# Side-chain changes in a nanobody against a ketosteroid isomerase homolog

An arginine stands between a glutamate and an aspartate on one strand of the target, a ketosteroid isomerase homolog from Mesorhizobium. Together with a neighbouring glutamate-rich helix, this strand forms most of the site for a 125-residue nanobody.

Target sequence: MSSFAEFMERREAAAEAYVRGRSDKVEAMASETEPSTFFGPDGKVLAGRSAIVASYQAGASRFGSDGESRLDVMQSAEGGDIAYWCGIQRAIVEMDGKAVPMNLRVTELFRREDGDWRLVHRHADFLRE

Starting nanobody: EVQLVESGGGLVQPGGSLRLSCAASGFTFSDAEMSWVRQAPGKGLEWIGRIWSSGHTKYNPSLKSLVTISRDNSKNTLYLQMNSLRAEDTATYYCAKRKYGRLSDDKGIGGLAYWGQGTTVTVSS

All structures and outcomes here come from computation, not from experiment. Residues are numbered sequentially along each chain, and each trial changes the parent, meaning the best design so far.

## Trial 1: W52S

Serine replaces the binder's W52 in CDR2. The starting design has no reliable binding pose, so the tryptophan's contacts are unknown. Is W52S an improvement over the parent for binding the target?

Prediction: Yes, a large improvement, and this variant becomes the parent. S52 forms a hydrogen bond to E16 on the target's helix. A small hydroxyl side chain probably fits where a bulky ring cannot.

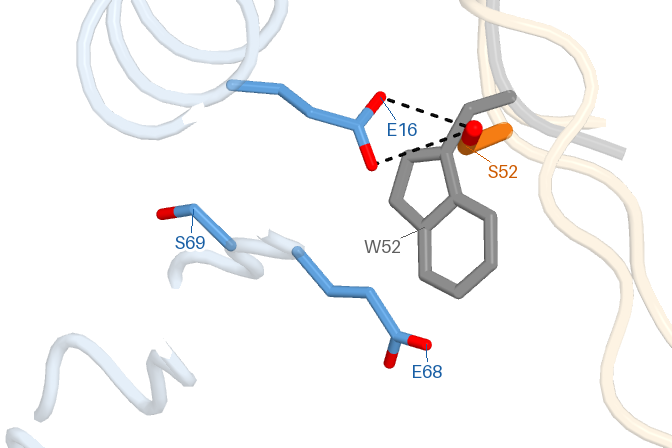
W52S is shown near target E16, E68 and S69, with the old side chain gray, the new one orange and target residues blue. In every panel, a dashed line is a polar contact in that particular model; only those that persist from model to model count as bonds in the text.

## Trial 2: S52R

The binder's S52, hydrogen-bonded to target E16, becomes arginine. Is complex formation favoured or disfavoured by S52R?

Prediction: Strongly disfavoured, so the parent stays. The variant has no dependable pose. Although arginine complements glutamate in charge, it may be too large for this spot.

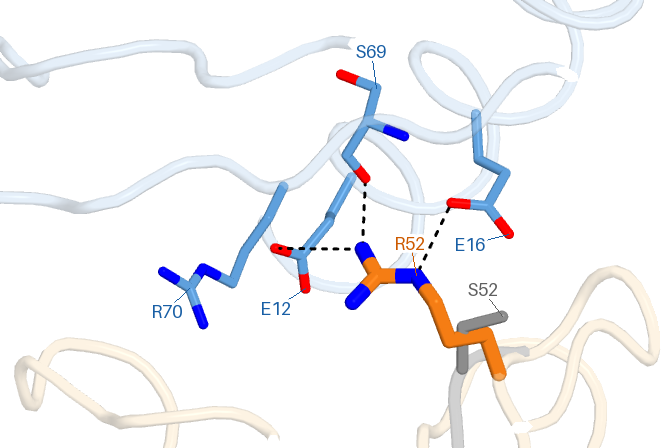
S52R is shown with target E12, E16, S69 and R70.

## Trial 3: S53R

Next along CDR2, S53 only grazes target A13 and E16. Is there any binding penalty from changing it to arginine?

Prediction: None, and no bonus either, so S53 stays. R53 lies against target E12, A13 and E16 and forms salt bridges with both glutamates. However, binder S52 loses its hydrogen bond to target E16, and binder D31 loses contact with target R10. The gains and losses plausibly cancel.

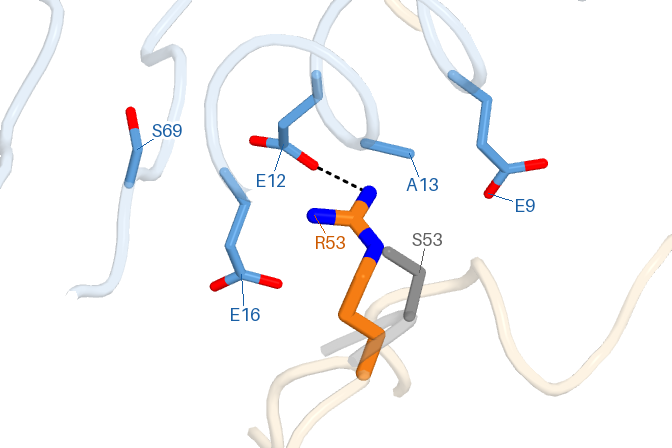
S53R is shown with target E9, E12, A13, E16 and S69.

## Trial 4: L103I

In CDR3, L103 brushes target V73 and M74. May I ask whether changing it to isoleucine is bad news for binding?

Prediction: No, neither good nor bad, and the parent is unchanged. I103 rests against target M74, while binder Y100 gains contact with target A5 but loses E9 and E12. The change seems to rearrange contacts without net benefit.

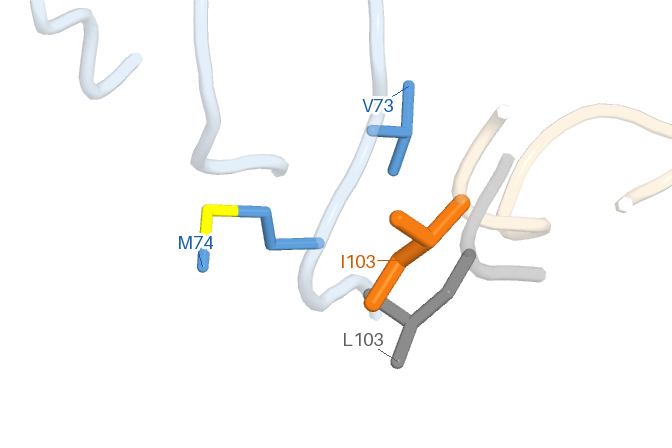
L103I is shown beside target V73 and M74.

## Trial 5: H56S

Serine replaces H56 of CDR2, which leans against the target's strand residue E68. Does H56S retain, exceed or fall short of the parent's binding?

Prediction: It exceeds it and becomes the parent, with W52S retained. S56 keeps the contact with target E68 and adds a hydrogen bond to it. A short hydroxyl side chain may meet that carboxylate more easily than the histidine ring does.

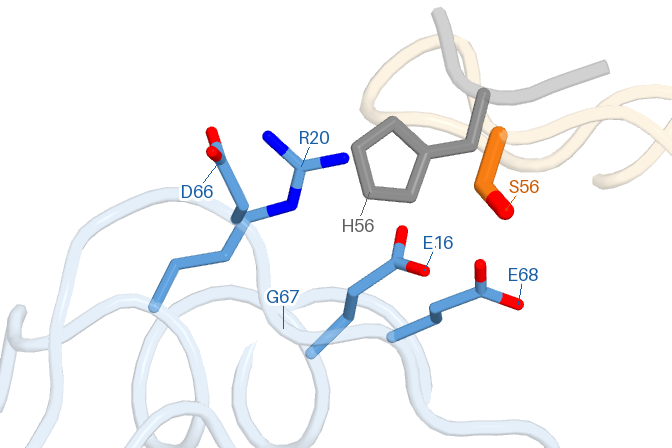
H56S is shown with target E16, R20, D66, G67 and E68.

## Trial 6: S52T

Threonine adds a methyl group to the binder's S52, the hydrogen-bond partner of target E16. Does S52T improve on the parent for binding?

Prediction: No, it is a large step backward and is dropped. No trustworthy pose emerges, even though the hydroxyl remains. Taken with tryptophan and arginine, this suggests a space too tight for even one extra branch.

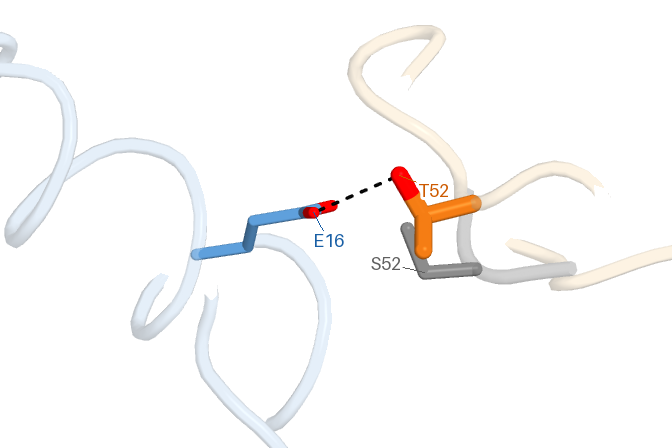
S52T is shown beside target E16.

## Trial 7: R98K

R98 in CDR3 makes a salt bridge with target E12, hydrogen-bonds to the backbone of target L71 and lies against the like-charged target R70. Is complex formation favoured or disfavoured by lysine here?

Prediction: Neither; formation is about the same, and R98 stays. K98 keeps the salt bridge and remains near R70, but gives up the packing and the backbone hydrogen bond. The charge pairing with E12 therefore appears to matter most.

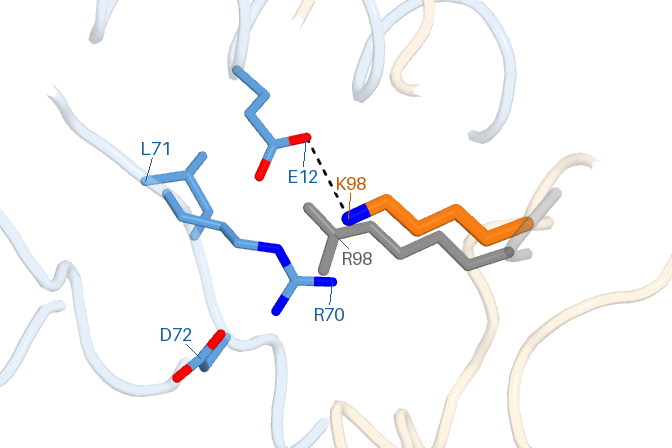
R98K is shown with target E12, R70, L71 and D72.

## Trial 8: D106K

D106 in CDR3 has no lasting contact with the target. Does reversing its charge with lysine carry any binding penalty?

Prediction: None, nor any bonus, so the change is not kept. K106 also finds no steady partner, and probably sits too far from the target for its charge to count.

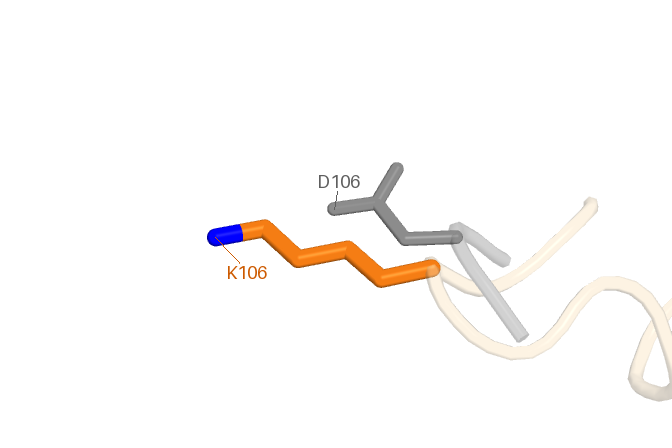
D106K is shown with no target residue close enough to draw.

## Trial 9: E33Q

E33 in CDR1 sits against target R70 in a salt bridge, close to the like-charged target E12. If you don't mind my asking, is a change to glutamine bad news for binding?

Prediction: Yes, very bad news, and E33 stays. Q33 holds no steady target contact, and binder R50 also loses its packing against target R70. Since glutamine is similar in size, the missing charge is the likely cause, outweighing any relief from repulsion by E12.

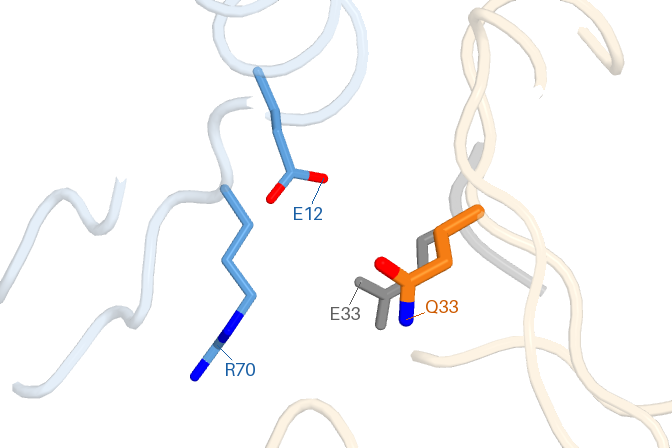
E33Q is shown with target E12 and R70.

## Trial 10: D31L

Leucine replaces D31 of CDR1, which rests against E9 and R10 on the target's helix. Does D31L retain, exceed or fall short of the parent's binding?

Prediction: It falls short and is set aside. L31 only skims target E9, R10 and A13. Binder S54 also loses a backbone hydrogen bond to target E16 and its packing against E16 and R20. A greasy side chain may suit this charged patch poorly and shift the neighbouring loop.

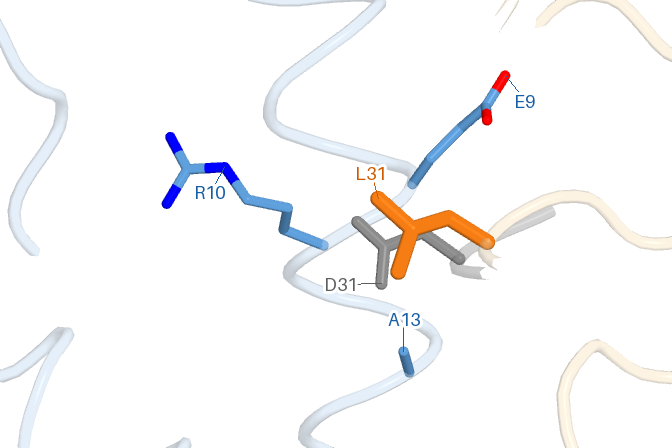
D31L is shown with target E9, R10 and A13.

## Trial 11: L103G

Glycine removes the side chain of binder L103, which lightly touches target V73 and M74. Is L103G an improvement over the parent for binding?

Prediction: No, it is on par, and L103 stays. G103 keeps a faint contact with target V73, and binder D106 comes near the like-charged target D72. With both isoleucine and glycine tolerated, this side chain seems to contribute little.

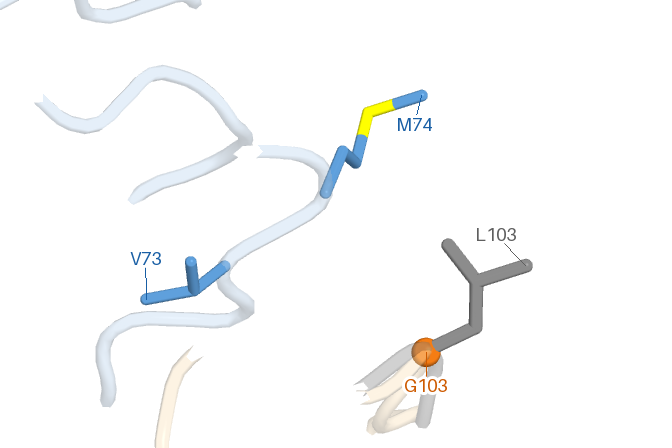
L103G is shown beside target V73 and M74.

## Trial 12: R98L

Leucine replaces binder R98, which pairs with target E12 and contacts R70 and the L71 backbone. Does R98L favour or disfavour complex formation?

Prediction: It strongly disfavours it, so the parent stands. The variant cannot be placed on the target with confidence. Because lysine is tolerated and leucine is not, the position probably needs a positive charge that reaches E12.

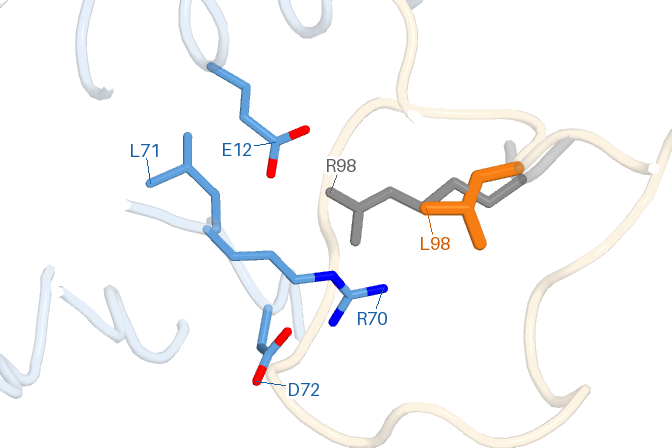
The R98L variant is laid onto the parent's pose, with target E12, R70, L71 and D72.

## Trial 13: S53T

Binder S53, in slight contact with target A13 and E16, becomes threonine. Any binding penalty from S53T?

Prediction: Yes, a penalty, and the change is dropped. T53 presses against target A13, while binder S54 loses its packing against target E16. Size alone is an unlikely cause, since arginine is tolerated here. Branching next to the backbone may instead nudge the loop out of place.

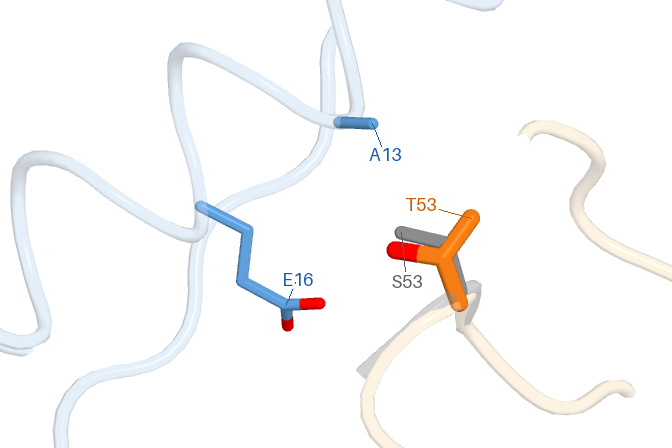
S53T is shown with target A13 and E16.

## Trial 14: S52W

Tryptophan returns in place of binder S52, which hydrogen-bonds to target E16, this time with H56S present. May I ask whether that is bad news for binding?

Prediction: Yes, very bad news, and S52 stays. The variant lacks a credible pose. Serine at binder position 56 apparently cannot make up for bulk at position 52.

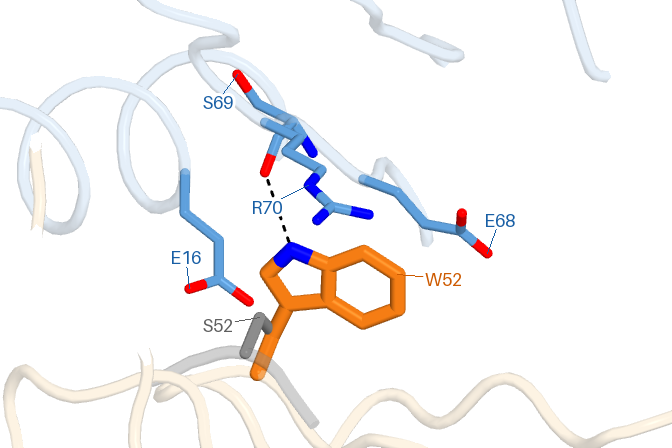
S52W is shown with target E16, E68, S69 and R70.

## Trial 15: R102A

Alanine replaces R102 of CDR3, which makes only glancing contact with target V73. Does R102A retain, exceed or fall short of the parent's binding?

Prediction: It exceeds it and becomes the parent. A102 merely brushes target L71 and D72, but binder S104 now hydrogen-bonds to D72 through both backbone and side chain. Binder S56 loses its hydrogen bond to target E68. Trimming a long, little-used side chain may let CDR3 settle against the strand.

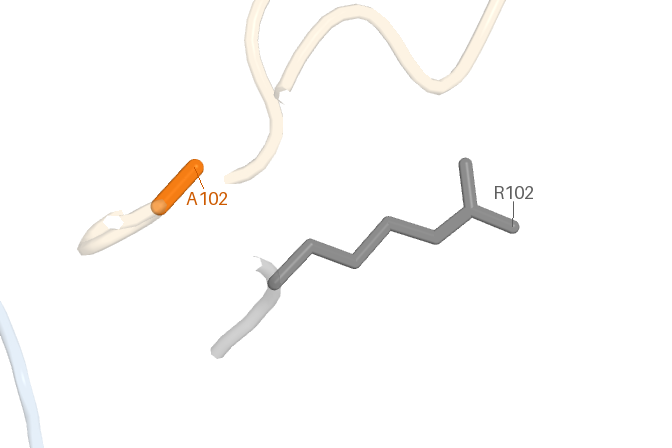
R102A is shown with the old binder laid onto the new pose and no target residue close enough to draw.

## W52S, H56S and R102A together

The best design overall carries these three changes. Its predicted binding is far better than the start's, and its interface is modelled with moderate confidence.

Final nanobody: EVQLVESGGGLVQPGGSLRLSCAASGFTFSDAEMSWVRQAPGKGLEWIGRISSSGSTKYNPSLKSLVTISRDNSKNTLYLQMNSLRAEDTATYYCAKRKYGALSDDKGIGGLAYWGQGTTVTVSS

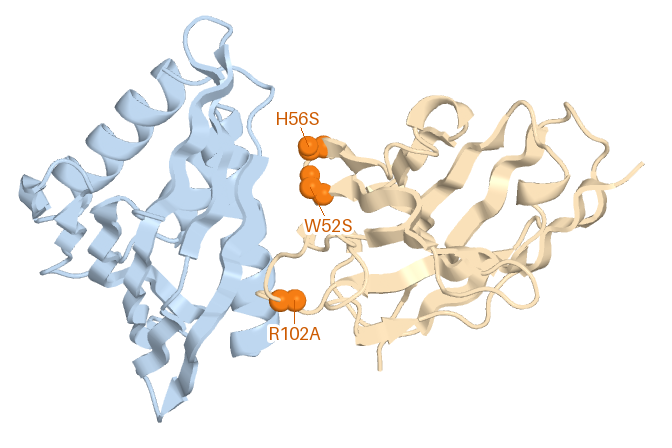
The whole final complex shows the target in pale blue, the binder in pale orange and side chains that differ from the start as orange spheres.

## What does this target want from a binder?

The predictions favour matched charges: an acidic side chain at binder position 33 for target R70, and arginine or lysine at 98 for target E12. In the final model, binder K58 and K97 add salt bridges to target E68 and E9, respectively, though no trial tests them.

Small side chains are favoured at several binder positions: serine at 52 to hydrogen-bond with target E16, serine over histidine at 56, and alanine over arginine at 102, near where binder S104 meets target D72. Binder positions 103 and 106 tolerate the changes tried.

In the binder, the predictions argue against anything larger than serine at 52, threonine at 53, leucine in place of D31, and removing the charge at 33 or 98.